Target, the ligand-binding domain-containing protein of an archaeal AsnC/Lrp transcription regulator: MQRRGAIQAGLQNLKPEKEKQLKKFIKNSPVVNYAPRLIGKFDLLVSIKSKDLQDFYGFVDEFRTNFPGIIHSFDSMLVEEQIKVSTNQYTEILKKQA

Starting design, a 93-residue minibinder: SKEEKIEKFAEKEEEDVKEIIEVLIERNGIKDPKKAKEFSKILKRAVRGAAEAGINGDFEILDESLDELSEFLSRKDLVIVFNLLMDYIDLLQ

The two are predicted to dock like this:
């Protein structure tokens, strides 16, 4: 059973060569299934499905290590257990993080 | 048909997301009623975009909607909403 996680990374100093390296890194990562670039905020979202916590945090560590100086902000969310997939799960998370 | 599945899913989930829309409006300080209505419309389109992605593999609507949502939401809240939308894709694949 795979676990869902997501990363949001604010990017800076993204020159064409670094952008190519980033795209290649994402494309070659087996745990990533969708990674849209946000033009309005210069942000990257990464959807991750991993077998365990080690795969998720291994990707996070590798990502941050390979792109020093271009990530200026970083947020992640790992769903450790999904007994039931529902919209209410996320609503409750948002209420709790006030 | 695929189109019917997308419409049925989008209509059902638009009702289910009403509460999360109101929570996000409050959390992100969207006080202008016109902007709150715009945000609500964009999130509902993102749900349809997730359905298009899950059923047809077409991410164009979802990509555009995520970019628009980023103008309204903090980075932390956007990550949470992104996970929700990815769950919708998985339900439909």

The site comprised a β-sheet face (including A6, Q8, L45, S47 and M77), a loop carrying Y34 and P36, and a helix presenting T87, Y90, T91 and L94. The binder's helix 1 lay against the target helix, helix 3 met the loop, and helix 4 spanned sheet and helix. All structures and binding effects described here were computed, not measured in a laboratory.

## Candidate 1: L66Y

With L66Y in helix 3, predicted binding was much weaker than for the starting design. Leucine had rested against the target's Y34 and L45. Tyrosine touched P36 and L45 instead, and the binder's L78 lost contact with L45. The ring was probably too large for this nonpolar junction.

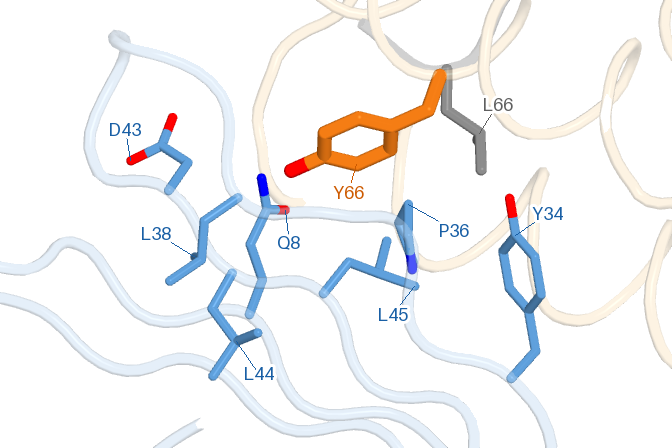
L66Y near target Y34, P36 and L45, with the old side chain gray, the new one orange and target residues blue. Each close-up shows one of several predicted models, with close polar atoms joined by dashes; the discussion ignores those that don't recur across predictions.

## Candidate 2: F82Q

F82Q, in helix 4, was predicted to be deleterious. Phenylalanine had nestled among the target's A6, Y34, P36, L45, V46 and S47. Glutamine retained Y34 and hydrogen-bonded to S47, apparently poor compensation for the lost nonpolar packing.

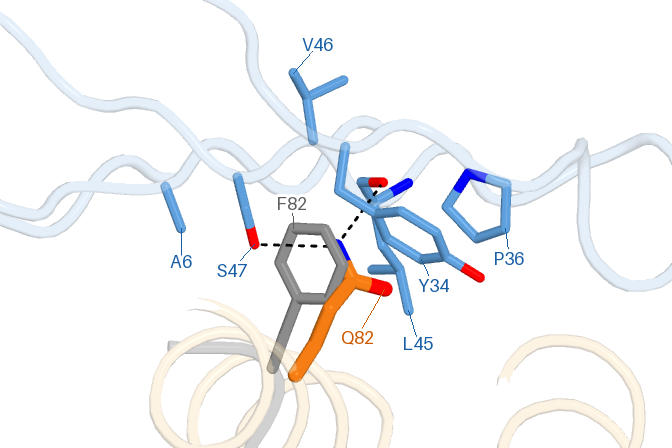
F82Q among target A6, Y34, P36, L45, V46 and S47.

## Candidate 3: N83D

The helix 4 replacement N83D was predicted to be neutral. Aspartate kept asparagine's contacts with target M77 and Y90, formed a salt bridge with R4 and hydrogen-bonded to Y90. Lost packing at binder I80 and L84 may have offset these gains.

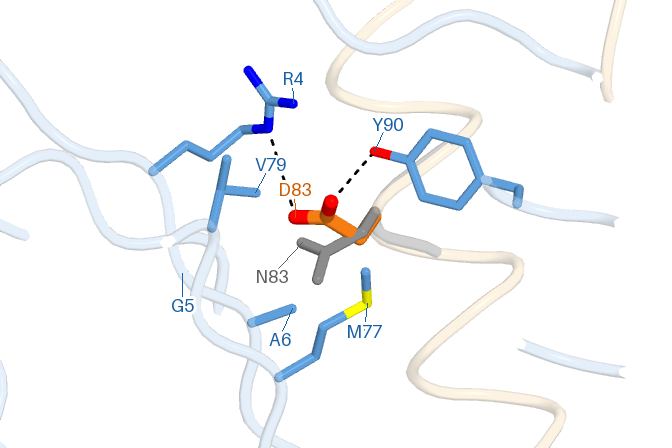
N83D with target R4, A6, M77 and Y90.

## Candidate 4: L91I

L91I left predicted binding essentially unchanged. Near the end of helix 4, leucine had only grazed target V85, so little was lost when isoleucine made no lasting contact.

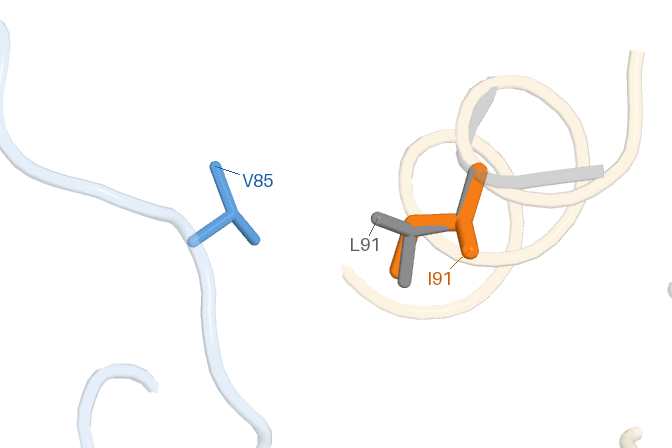
L91I beside target V85.

## Candidate 5: F82R

Predicted binding was far weaker with F82R. The model could not place this candidate reliably, so arginine's contacts were unknown. As with glutamine, a polar side chain seemed ill suited to the largely nonpolar pocket, and burying a charge would be especially costly.

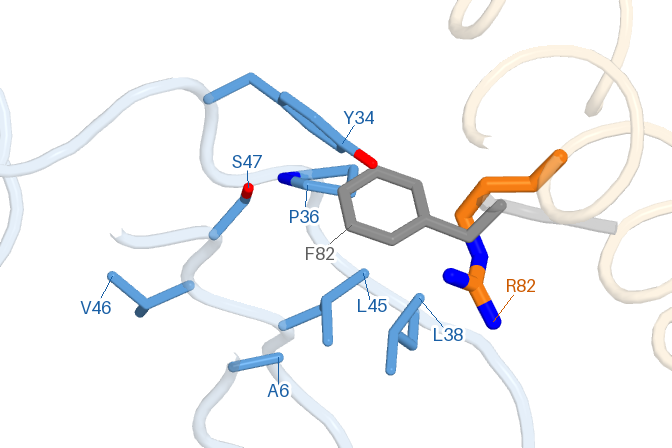
F82R with target A6, Y34, P36, L45 and S47.

## Candidate 6: I20F

I20F, in helix 1, gave stronger predicted binding and became the working design. Phenylalanine preserved isoleucine's contacts with target Y90, T91 and L94 and also reached T87, while binder V23 gained contact with L94. The broad ring probably covered this helical face more completely.

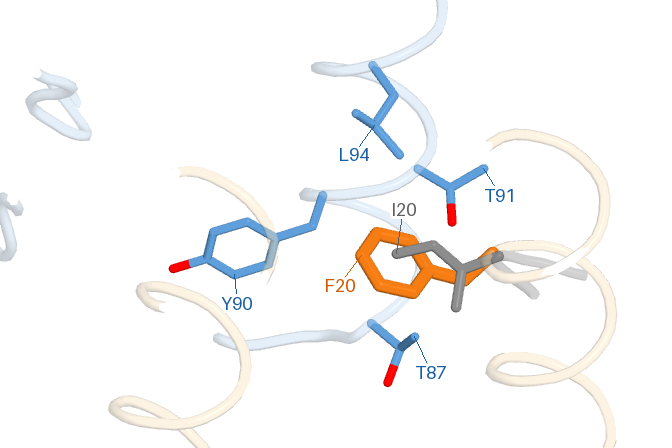
I20F against target T87, Y90, T91 and L94.

## Candidate 7: D87N

D87N was predicted to be neutral relative to the new working design. The helix 4 amide gave up aspartate's salt bridge with target R4 and hydrogen bond to Q82, but still bonded to Y90. That ion pair appeared dispensable, perhaps because water competes well for charged groups.

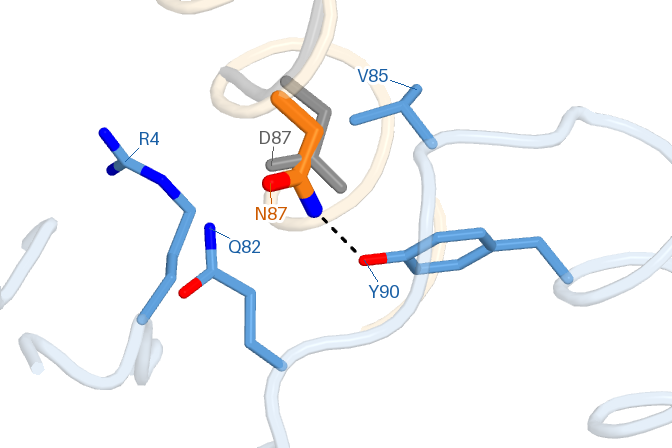
D87N with target R4, Q82, V85 and Y90.

## Candidate 8: Y88L

Y88L made no appreciable difference to predicted binding. Tyrosine had hydrogen-bonded from helix 4 to target T87, which leucine merely brushed. The bond evidently contributed little in this design.

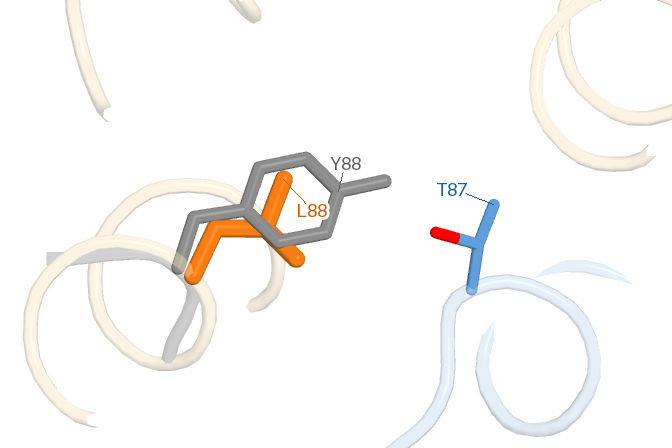
Y88L beside target T87.

## Candidate 9: E19M, F20Y and V23F

Together, E19M, F20Y and V23F in helix 1 were predicted to be strongly deleterious. Methionine lost glutamate's contact with target T91 and salt bridge with K95. Tyrosine 20 also left T91, which the enlarged residue 23 now touched. Crowding between the rings was plausible, but no single replacement could be blamed.

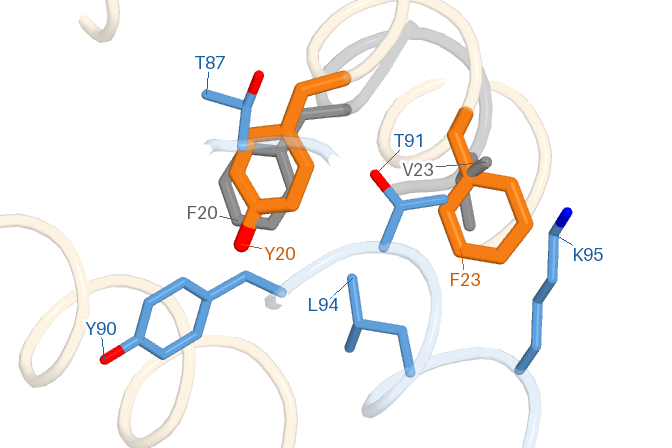
F20Y and V23F along target T87, Y90, T91, L94 and K95.

## Candidate 10: L84F

Predicted binding weakened with L84F in helix 4. Both leucine and phenylalanine lay against target T87 and Y90, so the contacts offered no clear explanation. The ring may have been too bulky.

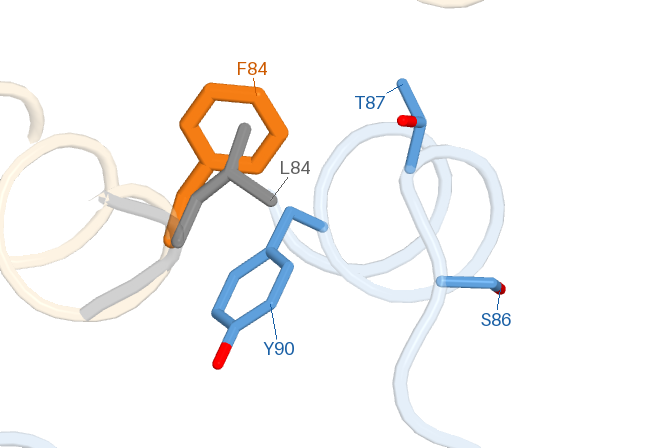
L84F with target S86, T87 and Y90.

## Candidate 11: F59L, D63I and Y88L

The combination of F59L, D63I and Y88L was predicted to be neutral. In helix 3, leucine 59 still met target Y34, but isoleucine 63 could not keep aspartate's hydrogen bond to it. The helix 4 bond to T87 was again lost. Neither bond appeared essential.

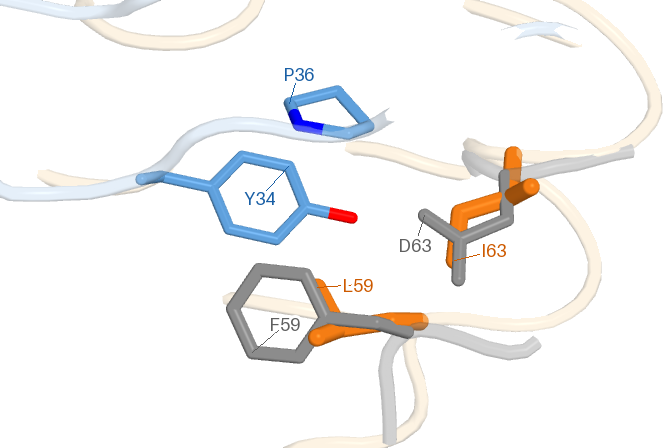
F59L and D63I near target Y34 and P36.

## Candidate 12: E19D

With E19D, predicted binding stayed about the same. The shorter acid in helix 1 lost the salt bridge with target K95 and scarcely reached T91. Losing that bridge was therefore unlikely, by itself, to explain candidate 9.

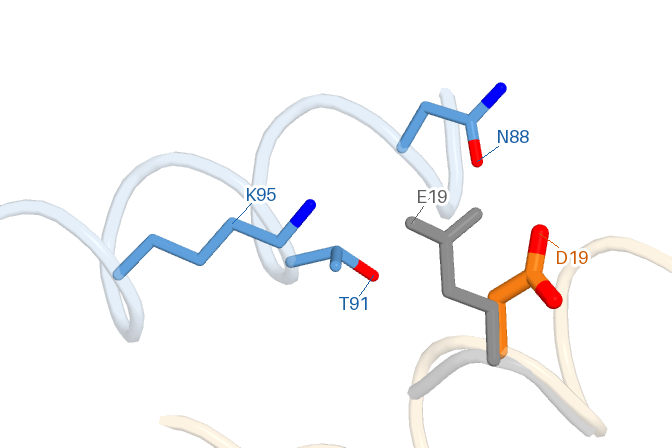
E19D near target N88, T91 and K95.

## Candidate 13: L84M

L84M was predicted to be deleterious, although methionine met the same target residues as leucine, T87 and Y90. Taken with L84F, this suggested limited room for side chains reaching farther than leucine.

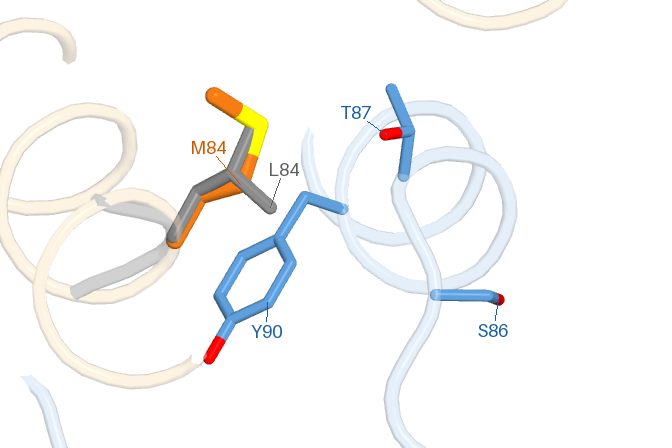
L84M with target S86, T87 and Y90.

## Candidate 14: V79F

V79F, in helix 4, was predicted to be beneficial and was carried forward alongside I20F. Valine had touched target A6, Q8, D75 and M77, and phenylalanine added I7 and S76. Broader coverage of the sheet probably outweighed the loss of binder D67's hydrogen bonds to the backbone of target I39 and G40.

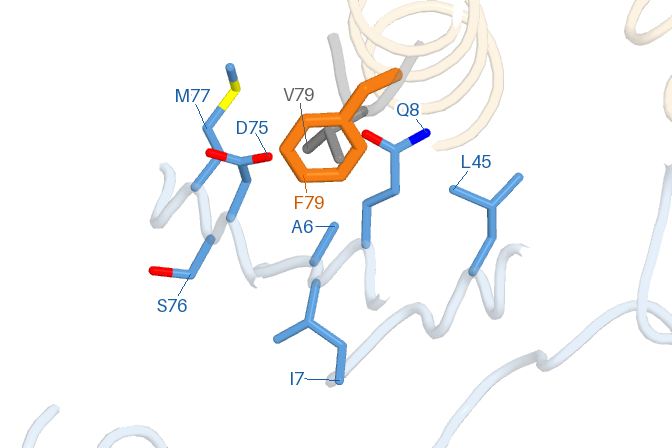
V79F over target A6, I7, Q8, D75, S76 and M77.

## Candidate 15: L91Y

Predicted binding was about level with the working design after L91Y. Tyrosine kept leucine's contact with target V85 and added K84, but extra surface at this edge of the site seemed to count for little.

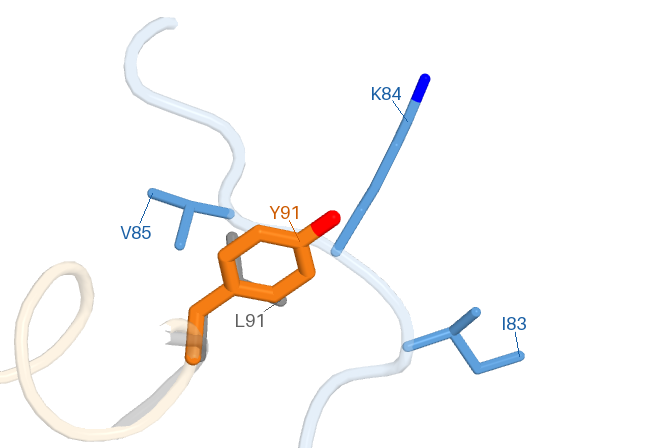
L91Y beside target I83, K84 and V85.

## Candidate 16: V23I, D67P and F79L

With V23I, D67P and F79L combined, predicted binding was much weaker. Isoleucine 23 retained target L94 and K95, leucine 79 lost I7, and proline 67 gave up a marginal contact with I39 and G40. Proline lacks a backbone NH and may have distorted helix 3, while leucine covered less of the sheet. These effects could not be separated.

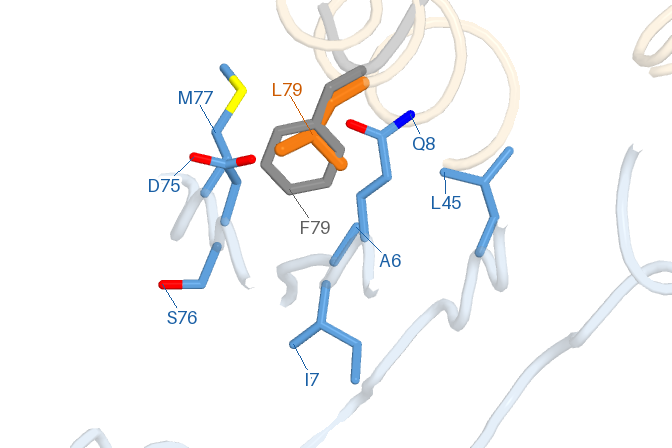
F79L over target A6, I7, Q8, D75, S76 and M77.

## Candidate 17: L84A

L84A was predicted to be neutral. Alanine kept contact with target Y90 but no longer reached T87. Position 84 thus appeared to tolerate a smaller side chain more readily than a longer or bulkier one.

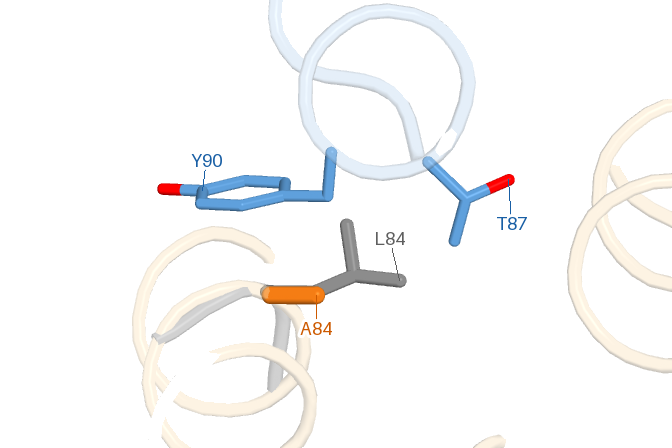
L84A with target T87 and Y90.

## Candidate 18: E13K, D63E and L91Y

E13K, D63E and L91Y together produced stronger predicted binding, and all three entered the working design. Lysine 13 gave up glutamate's hydrogen bond to target T87, and tyrosine 91 stayed against V85. In helix 3, glutamate 63 left target Y34 for P36 and R37, engaging R37 through both a salt bridge and a hydrogen bond to its backbone. Its longer reach was a plausible source of the gain, since L91Y alone had been neutral, but D63E was never tested separately.

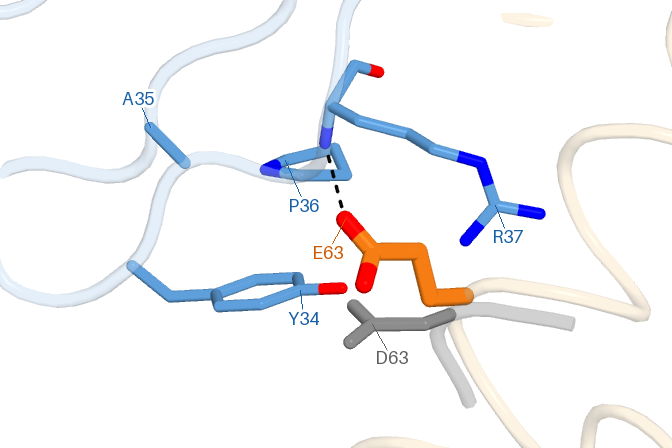
D63E along target Y34, A35, P36 and R37.

## Candidate 19: Y88F

Y88F weakened predicted binding. Phenylalanine remained against target V85 but lacked the hydroxyl that had bonded to T87, and binder D67 lost a salt bridge with R37. Because Y88L had shed the same hydrogen bond without penalty in an earlier design, the hydroxyl alone was an incomplete explanation.

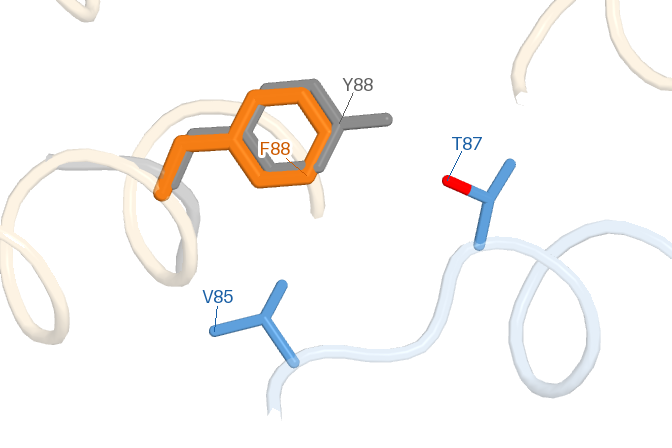
Y88F beside target V85 and T87.

## The final design

Candidate 18 was the best overall. It carried E13K, I20F, D63E, V79F and L91Y, and its predicted binding was far stronger than at the start, with a confidently modelled interface.

Final sequence: SKEEKIEKFAEKKEEDVKEFIEVLIERNGIKDPKKAKEFSKILKRAVRGAAEAGINGDFEILEESLDELSEFLSRKDLFIVFNLLMDYIDYLQ

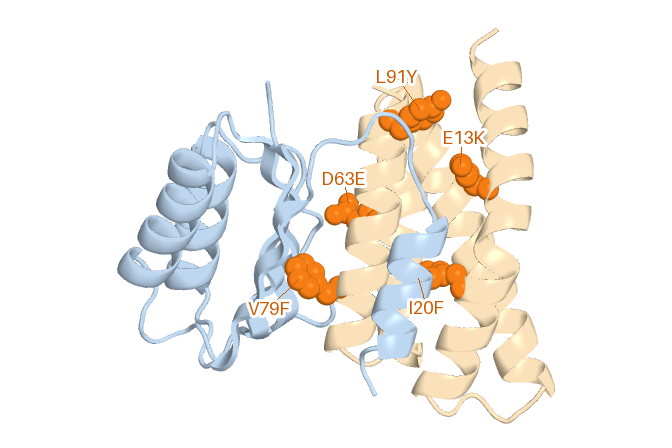
The final complex, with the target pale blue, the binder pale orange and side chains that differ from the start as orange spheres.

## What the target wanted

The predictions favored phenylalanine at three binder positions: 20 against the target helix around Y90 and L94, 79 across the sheet around A6 and M77, and 82 in the pocket bounded by Y34, P36 and L45. They also favored leucine over tyrosine at 66, leucine or alanine at 84, and tyrosine over phenylalanine at 88. Glutamate at 63, within reach of target R37, was supported only as part of a combination.

Several polar contacts mattered less. The salt bridges from binder positions 19 and 87 could each be lost with little predicted effect, and position 91 accepted leucine, isoleucine or tyrosine.

The predictions argued against polar or charged residues at 82 and against added length or bulk at 66 and 84. Less certainly, they disfavored neighboring rings at 20 and 23, and proline in helix 3. The clearest predicted gains came from enlarging nonpolar side chains where the target had more surface to cover.